The target is a pentatricopeptide repeat-containing protein from Coptis chinensis.

Target sequence: MEHIRKMEPETPFAHGARFERDEWSDISLRYRLLIDARGQANDIEEMEKCVETMKEDGFEPDIQTQGLLVRHYYVTGGFTKKAEAILKEMEGANLKQNCWACRILLPLYADLGKDDEVGRIWKICDPNPHVEECLVAIEAWGKVGKVEKAEAVFD

Starting minibinder: SSPWDELARVARAFNRVLGLLAEEIERIRRAGDNPDLYEFLQRVYDGAKARYPSMLQRKRREIAQ

The two are predicted to dock like this:
């Protein structure tokens, strides 16, 4: 439970999503919560079954769900290749078309302890970051212990 | 497909995910070692189940207009 609460707020709705969505769109969120719960129980097989059921119902995992899968694969161990495959998919689908996805990828790579990847993703966003991307980058650099790089974002 | 077919599909998906949540809640209850997760998922389940009739009625009204 504490792991869920630390990684996600009590209500994991994105502020824009809760404003523009109706009860209909909440199905994907409920799948995400179920997937997270089964992953936290270290029940990777059941977690994967939930993902397949979600797809059968016509709901493709969004970037938030993909991030949860990566975290669970990484923490459980022995699933690094599956985590890497999802990361490549997230970057290919999101960074080419929309740099705002760095707001998702920077914290994710920082949580995984991958400071080289944090640097690579930040370089993609650095030319024209908004304030929110700068704040996310500062926090990501702090998580991996790179204080000098976090300070450089202020400049 | 028609708006009524779409309603039926989403209603089916909603019921399925609630069923899966109920199964997970029961699994956690039997294990007895994670009362915080049990309480959290129970709140999610209860809230979703309470809102379901209103959600269906609203969608039926939207389609019928």
């Amino acid at each position: 439970m504490e792991h869920i609460r630390k990684m996600e707020p009590e209500t994991p709705f994105a502020h824009g999503a809760r404003f523009e969505r109706d009860e209909w769109s909440d199905i994907s969120l409920r799948y995400r919560l179920l997937i997270d719960a089964r992953g936290q129980a270290n029940d990777i097989e059941e977690m994967e079954k939930c993902v397949e059921t979600m797809k059968e119902d016509g709901f493709e995992p969004d970037i938030q769900t993909q991030g949860l899968l990566v975290r669970h694969y990484y923490v459980t161990g022995g699933f690094t290749k599956k985590a890497e495959a999802i990361l490549k998919e997230m970057e290919g689908a999101n960074l080419k078309q929309n740099c705002w996805a760095c707001r998702i990828l920077l914290p994710l790579y920082a949580d995984l302890g991958k400071d080289d990847e944090v640097g690579r993703i930040w370089k993609i966003c650095d030319p024209n970051p908004h304030v929110e991307e700068c704040l996310v980058a500062i926090e990501a650099w702090g998580k991996v212990g790179k204080v000098e790089k976090a300070e450089a974002v202020f400049d | 497909s028609s708006p009524w077919d779409e309603l039926a599909r989403v209603a089916r998906a909603f019921n399925r995910v609630l069923g899966l949540l109920a199964e997970e809640i029961e699994r956690i209850r039997r294990a007895g070692d994670n009362p915080d997760l049990y309480e959290f998922l129970q709140r999610v389940y209860d809230g979703a189940k309470a809102r379901y009739p209103s959600m269906l009625q609203r969608k039926r009204r939207e389609i019928a207009q």

All structures and binding effects here are model predictions, and experiments might show something different.

## Candidate 1

The starting design, the first parent, has no reliably modelled position on the target. What does Asn34Asp, in the binder's loop, do?

Prediction: The candidate is a poorer predicted binder. It also lacks a reliable position, so no contacts explain the cost of the added negative charge.

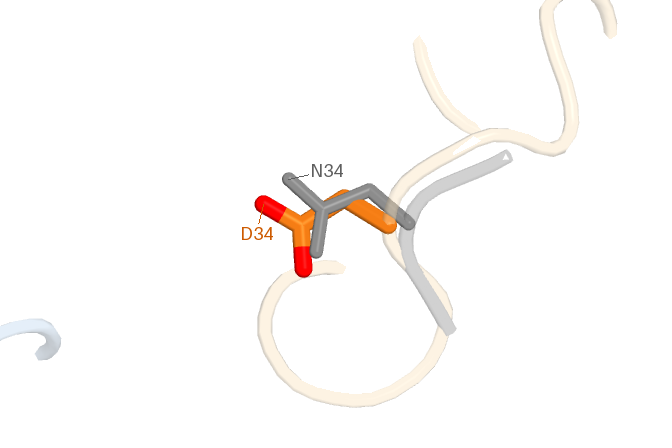
Asn34Asp, old side chain gray and new orange, with no target residue (otherwise blue) near enough to draw. Dashes in these pictures mark polar contacts in a single prediction; only those that persist from model to model count as bonds in the text.

## Candidate 2

Val10, in the binder's first helix, has no assignable partners in this parent. What follows from Val10Tyr?

Prediction: This is a far better predicted binder and becomes the parent. Tyr10 lies against target Phe19, Glu23, Trp24 and Ile27 and hydrogen-bonds to the backbone of Glu23. Its large ring and hydroxyl probably supply an anchor that valine cannot.

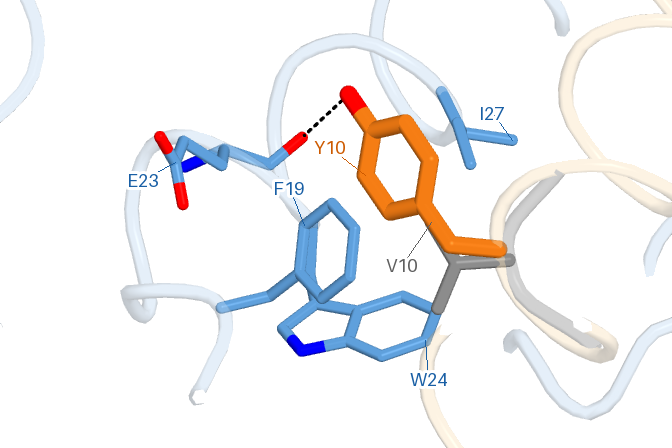
Val10Tyr with target Phe19, Glu23, Trp24 and Ile27.

## Candidate 3

Binder Glu6, in the first helix, contacts target Phe19 and Trp24 and forms a salt bridge with Arg18. How does Glu6Gly fare?

Prediction: It is a comparable predicted binder, and the parent stays. Gly6 only grazes target Trp24, and the binder shifts, drawing its Leu7 and Tyr10 away from target Phe19. The salt bridge appears dispensable, though the contacts do not explain why these losses cost so little.

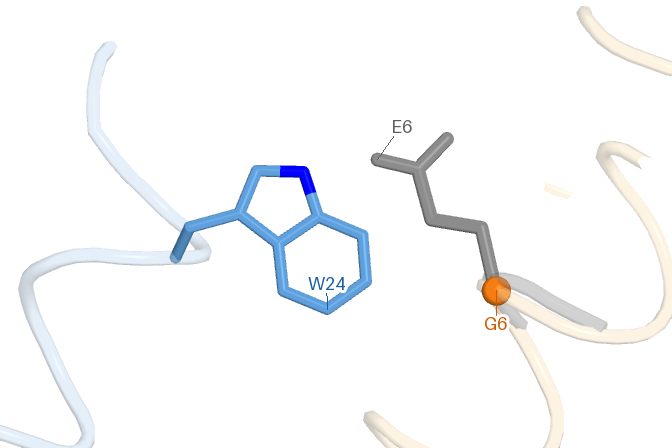
Glu6Gly with target Trp24.

## Candidate 4

Further along the first helix, Glu24 rests against target Leu34 and Ala37 and pairs with Arg38. What is the effect of Glu24Arg?

Prediction: Reversing the charge gives a far poorer predicted binder, with no dependable placement. The likely reason is that attraction to target Arg38 turns into repulsion.

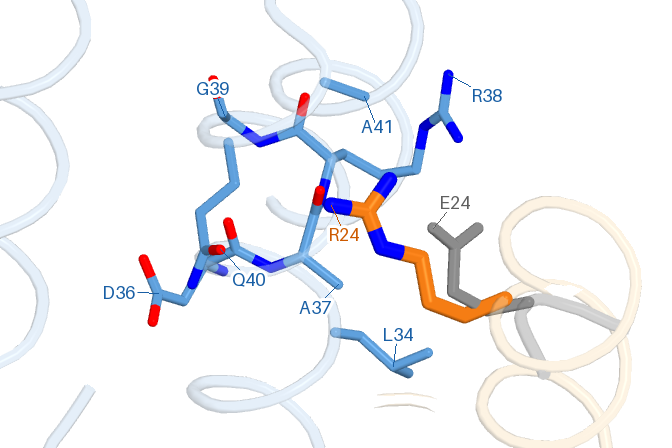
Glu24Arg with target residues including Leu34, Ala37 and Arg38.

## Candidate 5

Binder Glu24 pairs with target Arg38. In the second helix, Leu37 touches target Ala37, while Lys59 meets target Phe19, the Arg18 backbone and the charge of Glu23. What does Glu24Ser + Leu37Asp + Lys59Ile do?

Prediction: The result is a far poorer predicted binder that cannot be placed reliably. Removing two salt bridges and putting a charge at a nonpolar contact could each contribute.

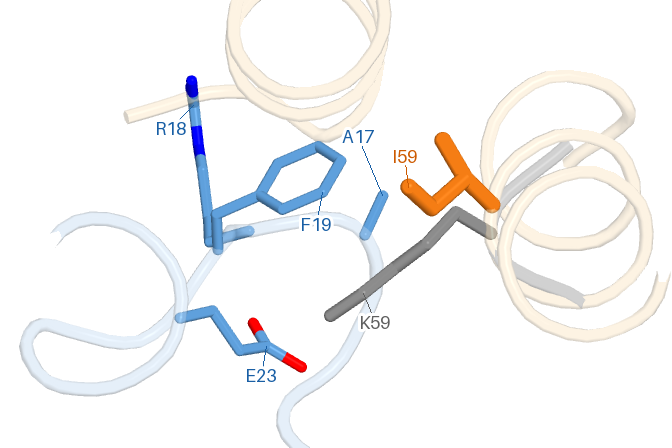
Lys59Ile with target Ala17, Arg18, Phe19 and Glu23.

## Candidate 6

Gly47, in the binder's second helix, makes no consistent contact with the target. Does Gly47Glu matter?

Prediction: The candidate is a better predicted binder, so Glu47 joins Tyr10 in the parent. Glu47 has no consistent partner either, and binder Glu6 and Leu41 lose contact with target Phe19 and Leu33, respectively. The contacts do not explain the gain, but replacing flexible glycine may steady the helix.

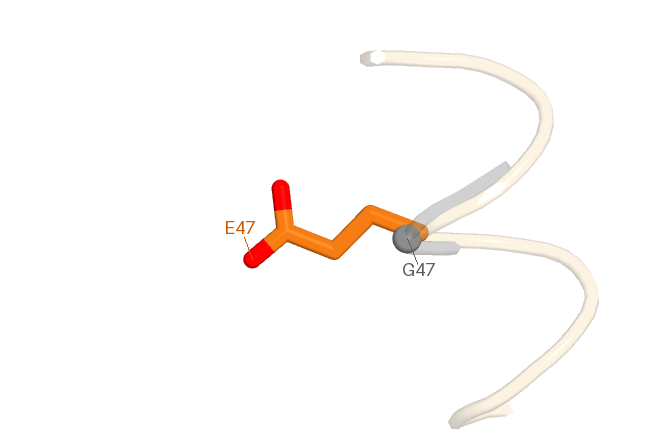
Gly47Glu, with no target residue near enough to draw.

## Candidate 7

First-helix Phe14 touches target Ile27. On the second helix, Phe40 touches target Ile4 and Leu33, and Arg58 pairs with target Glu23. How does Phe14Leu + Phe40Leu + Arg58Ser compare with the parent?

Prediction: It is a poorer predicted binder. Leu14 still reaches target Ile27, but Leu40 only brushes target Leu33, and Ser58 loses the salt bridge. Either loss may be responsible.

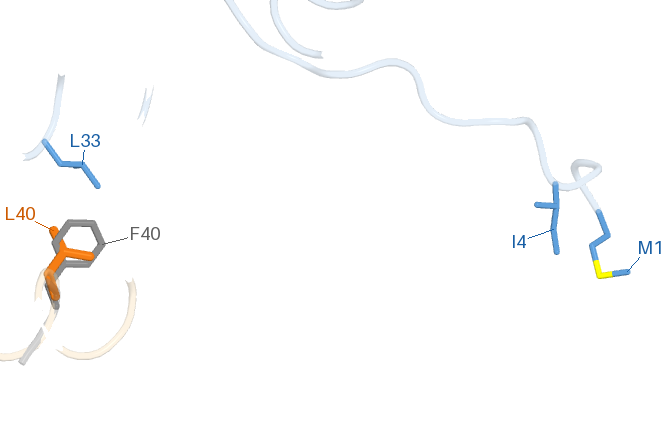
Phe40Leu with target Met1, Ile4 and Leu33.

## Candidate 8

In the first helix, Ala13 contacts target Ile27, Asp57 and Phe59, and binder Phe14 shares Ile27. Second-helix Ala48 touches target Arg30. What comes of Ala13Lys + Phe14Ala + Ala48Ser?

Prediction: Together they make a better predicted binder, and all three enter the parent. Lys13 lies along target Trp24 and Phe59, forming a salt bridge with Asp57 and a hydrogen bond to its backbone. Ser48 hydrogen-bonds to target Arg30, while Ala14 scarcely reaches target Ile27. The new polar bonds plausibly outweigh the lost ring, though no single mutation can be credited.

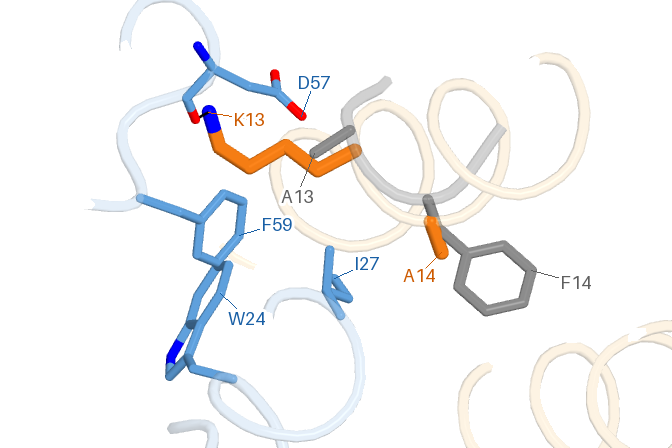
Ala13Lys + Phe14Ala with target Trp24, Ile27, Asp57 and Phe59.

## Candidate 9

Leu7, early in the first helix, sits against target Phe19. What happens with Leu7Phe?

Prediction: A far poorer predicted binder results. Phe7 finds no lasting contact, and binder Lys13 loses both target Trp24 and its salt bridge with Asp57. The rigid ring may not fit where leucine does, unsettling its neighbours.

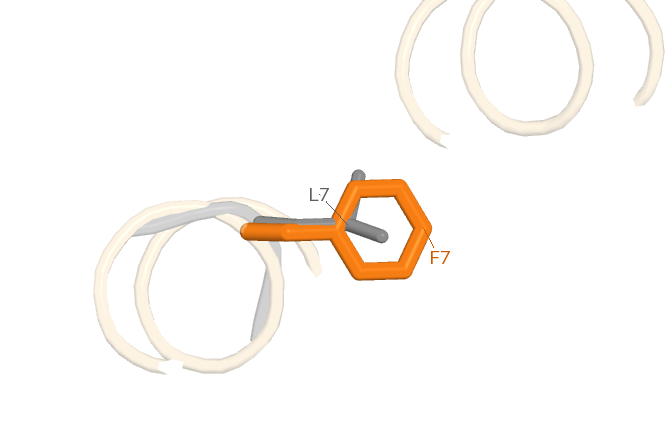
Leu7Phe, with no target residue near enough to draw.

## Candidate 10

Binder Tyr10 contacts target Phe19, Trp24 and Ile27 and bonds to the Glu23 backbone. How does Tyr10Leu fare?

Prediction: With leucine, the design is a far poorer predicted binder and has no settled position. Like the original valine, leucine lacks both ring and hydroxyl, suggesting that hydrophobicity alone is insufficient here.

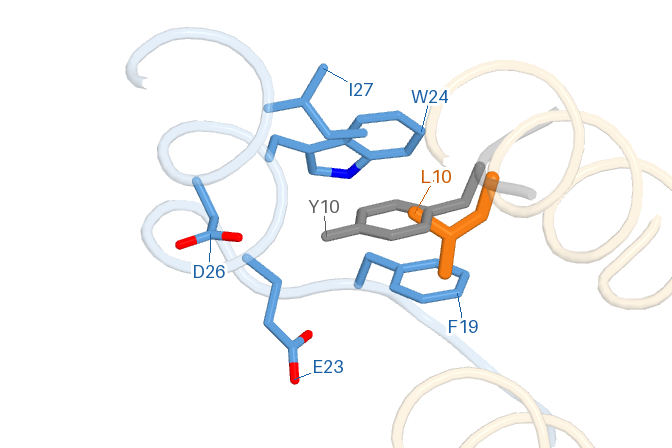
Tyr10Leu with target Phe19, Glu23, Trp24, Asp26 and Ile27.

## Candidate 11

Along the first helix, Glu6 now bonds to the backbone of target Phe19, Lys13 pairs with target Asp57, and Glu24 with target Arg38. What does Glu6Ile + Lys13Met + Glu24Asn do?

Prediction: This is a far poorer predicted binder, and it shifts on the target. Ile6 has no stable partner, Met13 contacts target Trp24, Ile27, Asp57 and Phe59, and Asn24 hydrogen-bonds to target Arg38. Neutral contacts may be weak substitutes for the salt bridges, although the three effects cannot be separated.

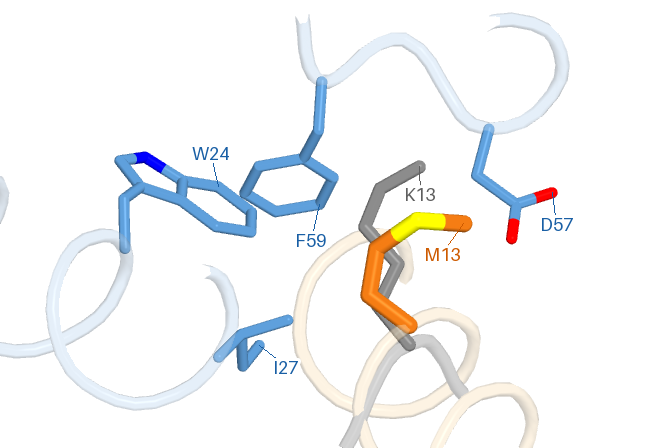
Lys13Met with target Trp24, Ile27, Asp57 and Phe59.

## Candidate 12

First-helix Lys13 and Arg16 both form salt bridges with target Asp57, while binder Glu6 meets target Phe19. What follows from Glu6Leu + Lys13Val + Arg16Gln?

Prediction: The combination is a far poorer predicted binder. Leu6 just skims target Glu20, Val13 touches target Asp57 and Phe59, and Gln16 hydrogen-bonds to target Tyr31 and Asp57. Depriving that aspartate of both positive partners is a likely cost, possibly compounded by the lost backbone bond at position 6.

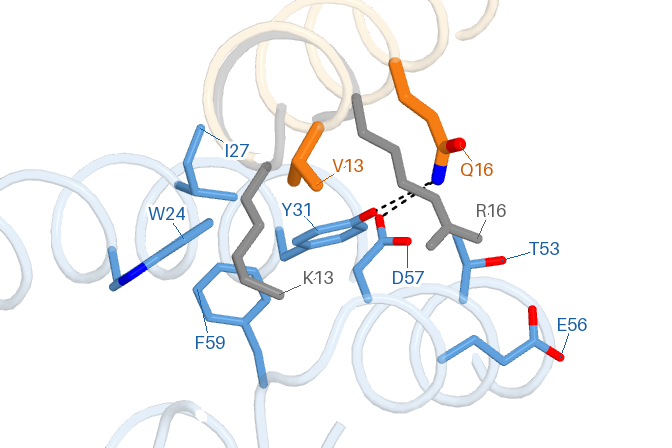
Lys13Val + Arg16Gln with target residues including Tyr31, Asp57 and Phe59.

## Candidate 13

Binder Glu24 contacts target Leu34, Ala37 and Arg38. What is the effect of Glu24Asp, which carries the same charge on a side chain one carbon shorter?

Prediction: It is a far poorer predicted binder, without a trustworthy placement. Charge alone appears insufficient: glutamate's length probably lets it cover the nonpolar residues and still reach target Arg38.

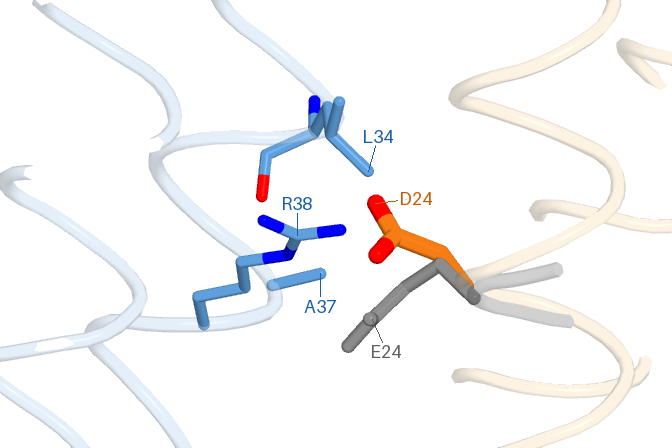
Glu24Asp with target Leu34, Ala37 and Arg38.

## Candidate 14

The ring of binder Tyr10 sits among target Phe19, Glu23, Trp24 and Ile27. What does Tyr10Ala do?

Prediction: Alanine makes a far poorer predicted binder. Ala10 touches only target Trp24, the binder shifts, and its Glu6 lets go of target Phe19. A methyl group presumably leaves most of the tyrosine's site empty.

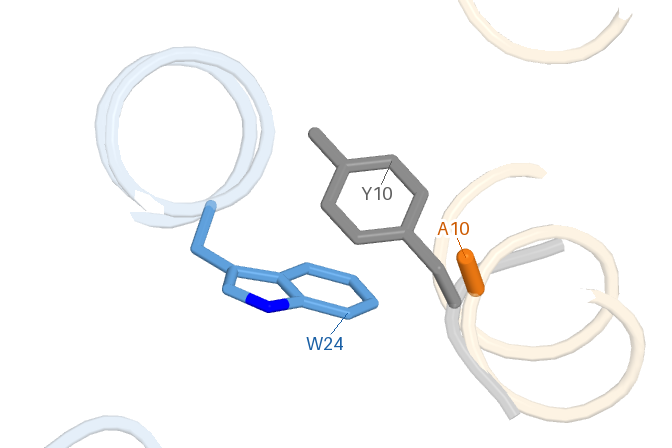
Tyr10Ala with target Trp24.

## Candidate 15

First-helix Val17 lies against target Ile27, Arg30 and Tyr31. On the second helix, Val44 touches target Leu33 and Ser48 bonds to target Arg30. How does Val17Phe + Val44Trp + Ser48Trp fare?

Prediction: The candidate is a far poorer predicted binder and no longer docks convincingly. Three large rings probably overcrowd the middle of the interface, though any one might be the main obstacle.

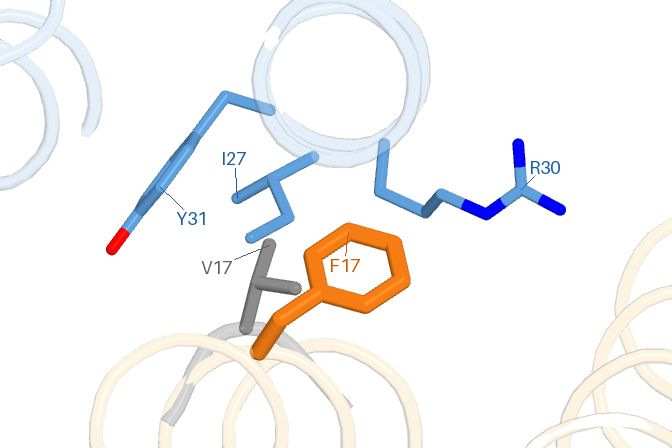
Val17Phe with target Ile27, Arg30 and Tyr31.

## Candidate 16

Leu37, near the start of the binder's second helix, touches target Ala37. What comes of Leu37Met?

Prediction: It is neither a better nor a poorer predicted binder to any clear degree, so the parent stays. Met37 keeps target Ala37 and adds Gln40, suggesting that this edge accepts a flexible nonpolar side chain of similar size.

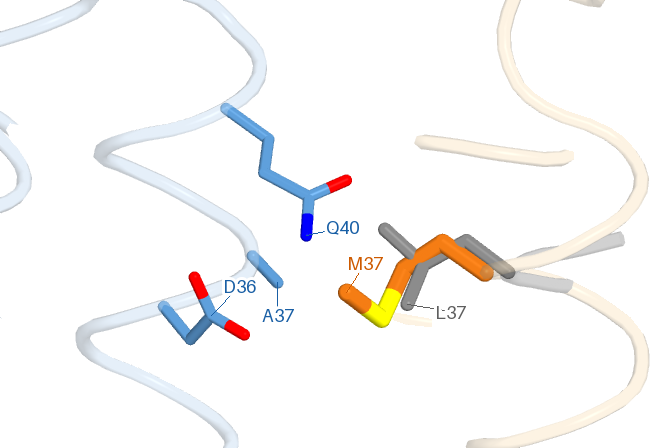
Leu37Met with target Asp36, Ala37 and Gln40.

## Candidate 17

Binder Tyr10 bonds to the backbone of target Glu23, Glu24 pairs with target Arg38, and second-helix Tyr52 bonds to target Asp26. What happens with Tyr10Phe + Glu24Arg + Tyr52Phe?

Prediction: The design is a far poorer predicted binder and moves elsewhere. Phe10 grazes target Phe154 and Asp155, Arg24 pairs with target Glu139, and Phe52 has no regular partner. Glu24Arg alone is very damaging in candidate 4, so the cost of removing the two hydroxyls remains unknown.

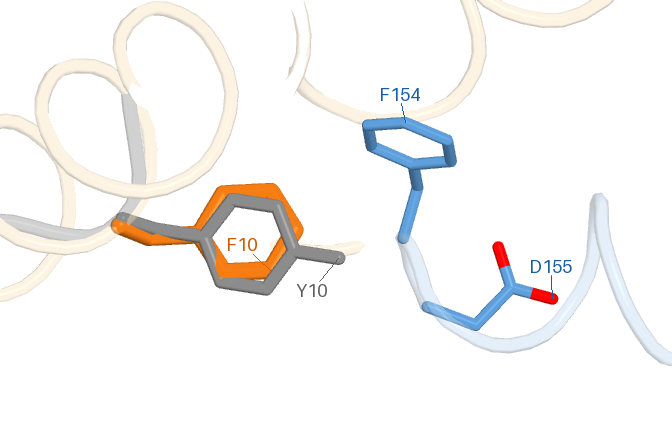
Tyr10Phe with target Phe154 and Asp155.

## Candidate 18

Binder Leu7 touches target Phe19, Leu37 touches target Ala37, and Glu62, late in the second helix, brushes target Gly16. How does Leu7Ala + Leu37Phe + Glu62Gln compare with the parent?

Prediction: It is a far poorer predicted binder. Ala7 and Gln62 make no lasting contacts, while Phe37 meets target Phe13 and Ala37. The binder shifts, breaking the salt bridge from its Lys13 to target Asp57. Losing Leu7 is a plausible cause, as in candidate 9, but is not isolated here.

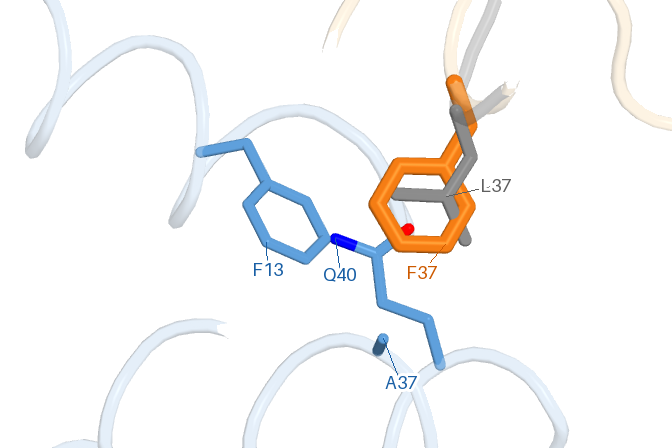
Leu37Phe with target Phe13, Ala37 and Gln40.

## What the target wants

The best design is candidate 8, carrying Val10Tyr + Ala13Lys + Phe14Ala + Gly47Glu + Ala48Ser. It is a far better predicted binder than the start, with a confidently modelled interface.

Final sequence: SSPWDELARYARKANRVLGLLAEEIERIRRAGDNPDLYEFLQRVYDESKARYPSMLQRKRREIAQ

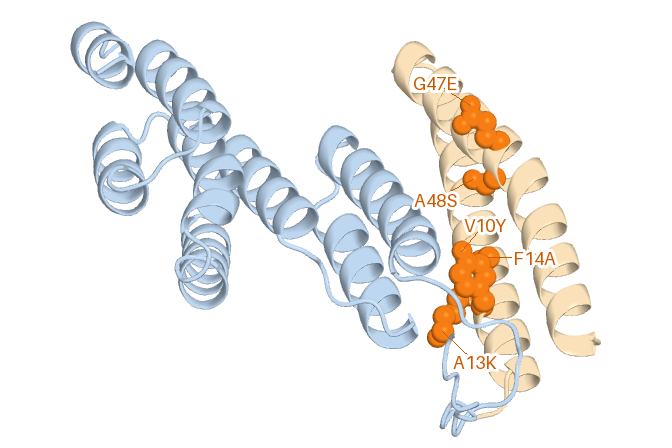
The final complex, target pale blue and binder pale orange, with side chains that differ from the start as orange spheres.

The predictions most clearly favor three residues on the binder's first helix: tyrosine at 10 among target Phe19, Glu23, Trp24 and Ile27; glutamate at 24 reaching target Arg38; and leucine at 7 against target Phe19. With less certainty, since the evidence comes from combined mutations, they favor positive side chains at 13 and 16 beside target Asp57, phenylalanine at 40 against target Leu33, and compact residues at 17, 44 and 48 facing target Arg30 and its neighbours. Glutamate is preferred to glycine at 47, while 6 tolerates glycine and 37 methionine.

The predictions argue against smaller aliphatic residues at 10, a shorter or positive side chain at 24, phenylalanine at 7 and, more tentatively, neutralizing the partners of target Asp57 or filling the centre of the interface with large rings.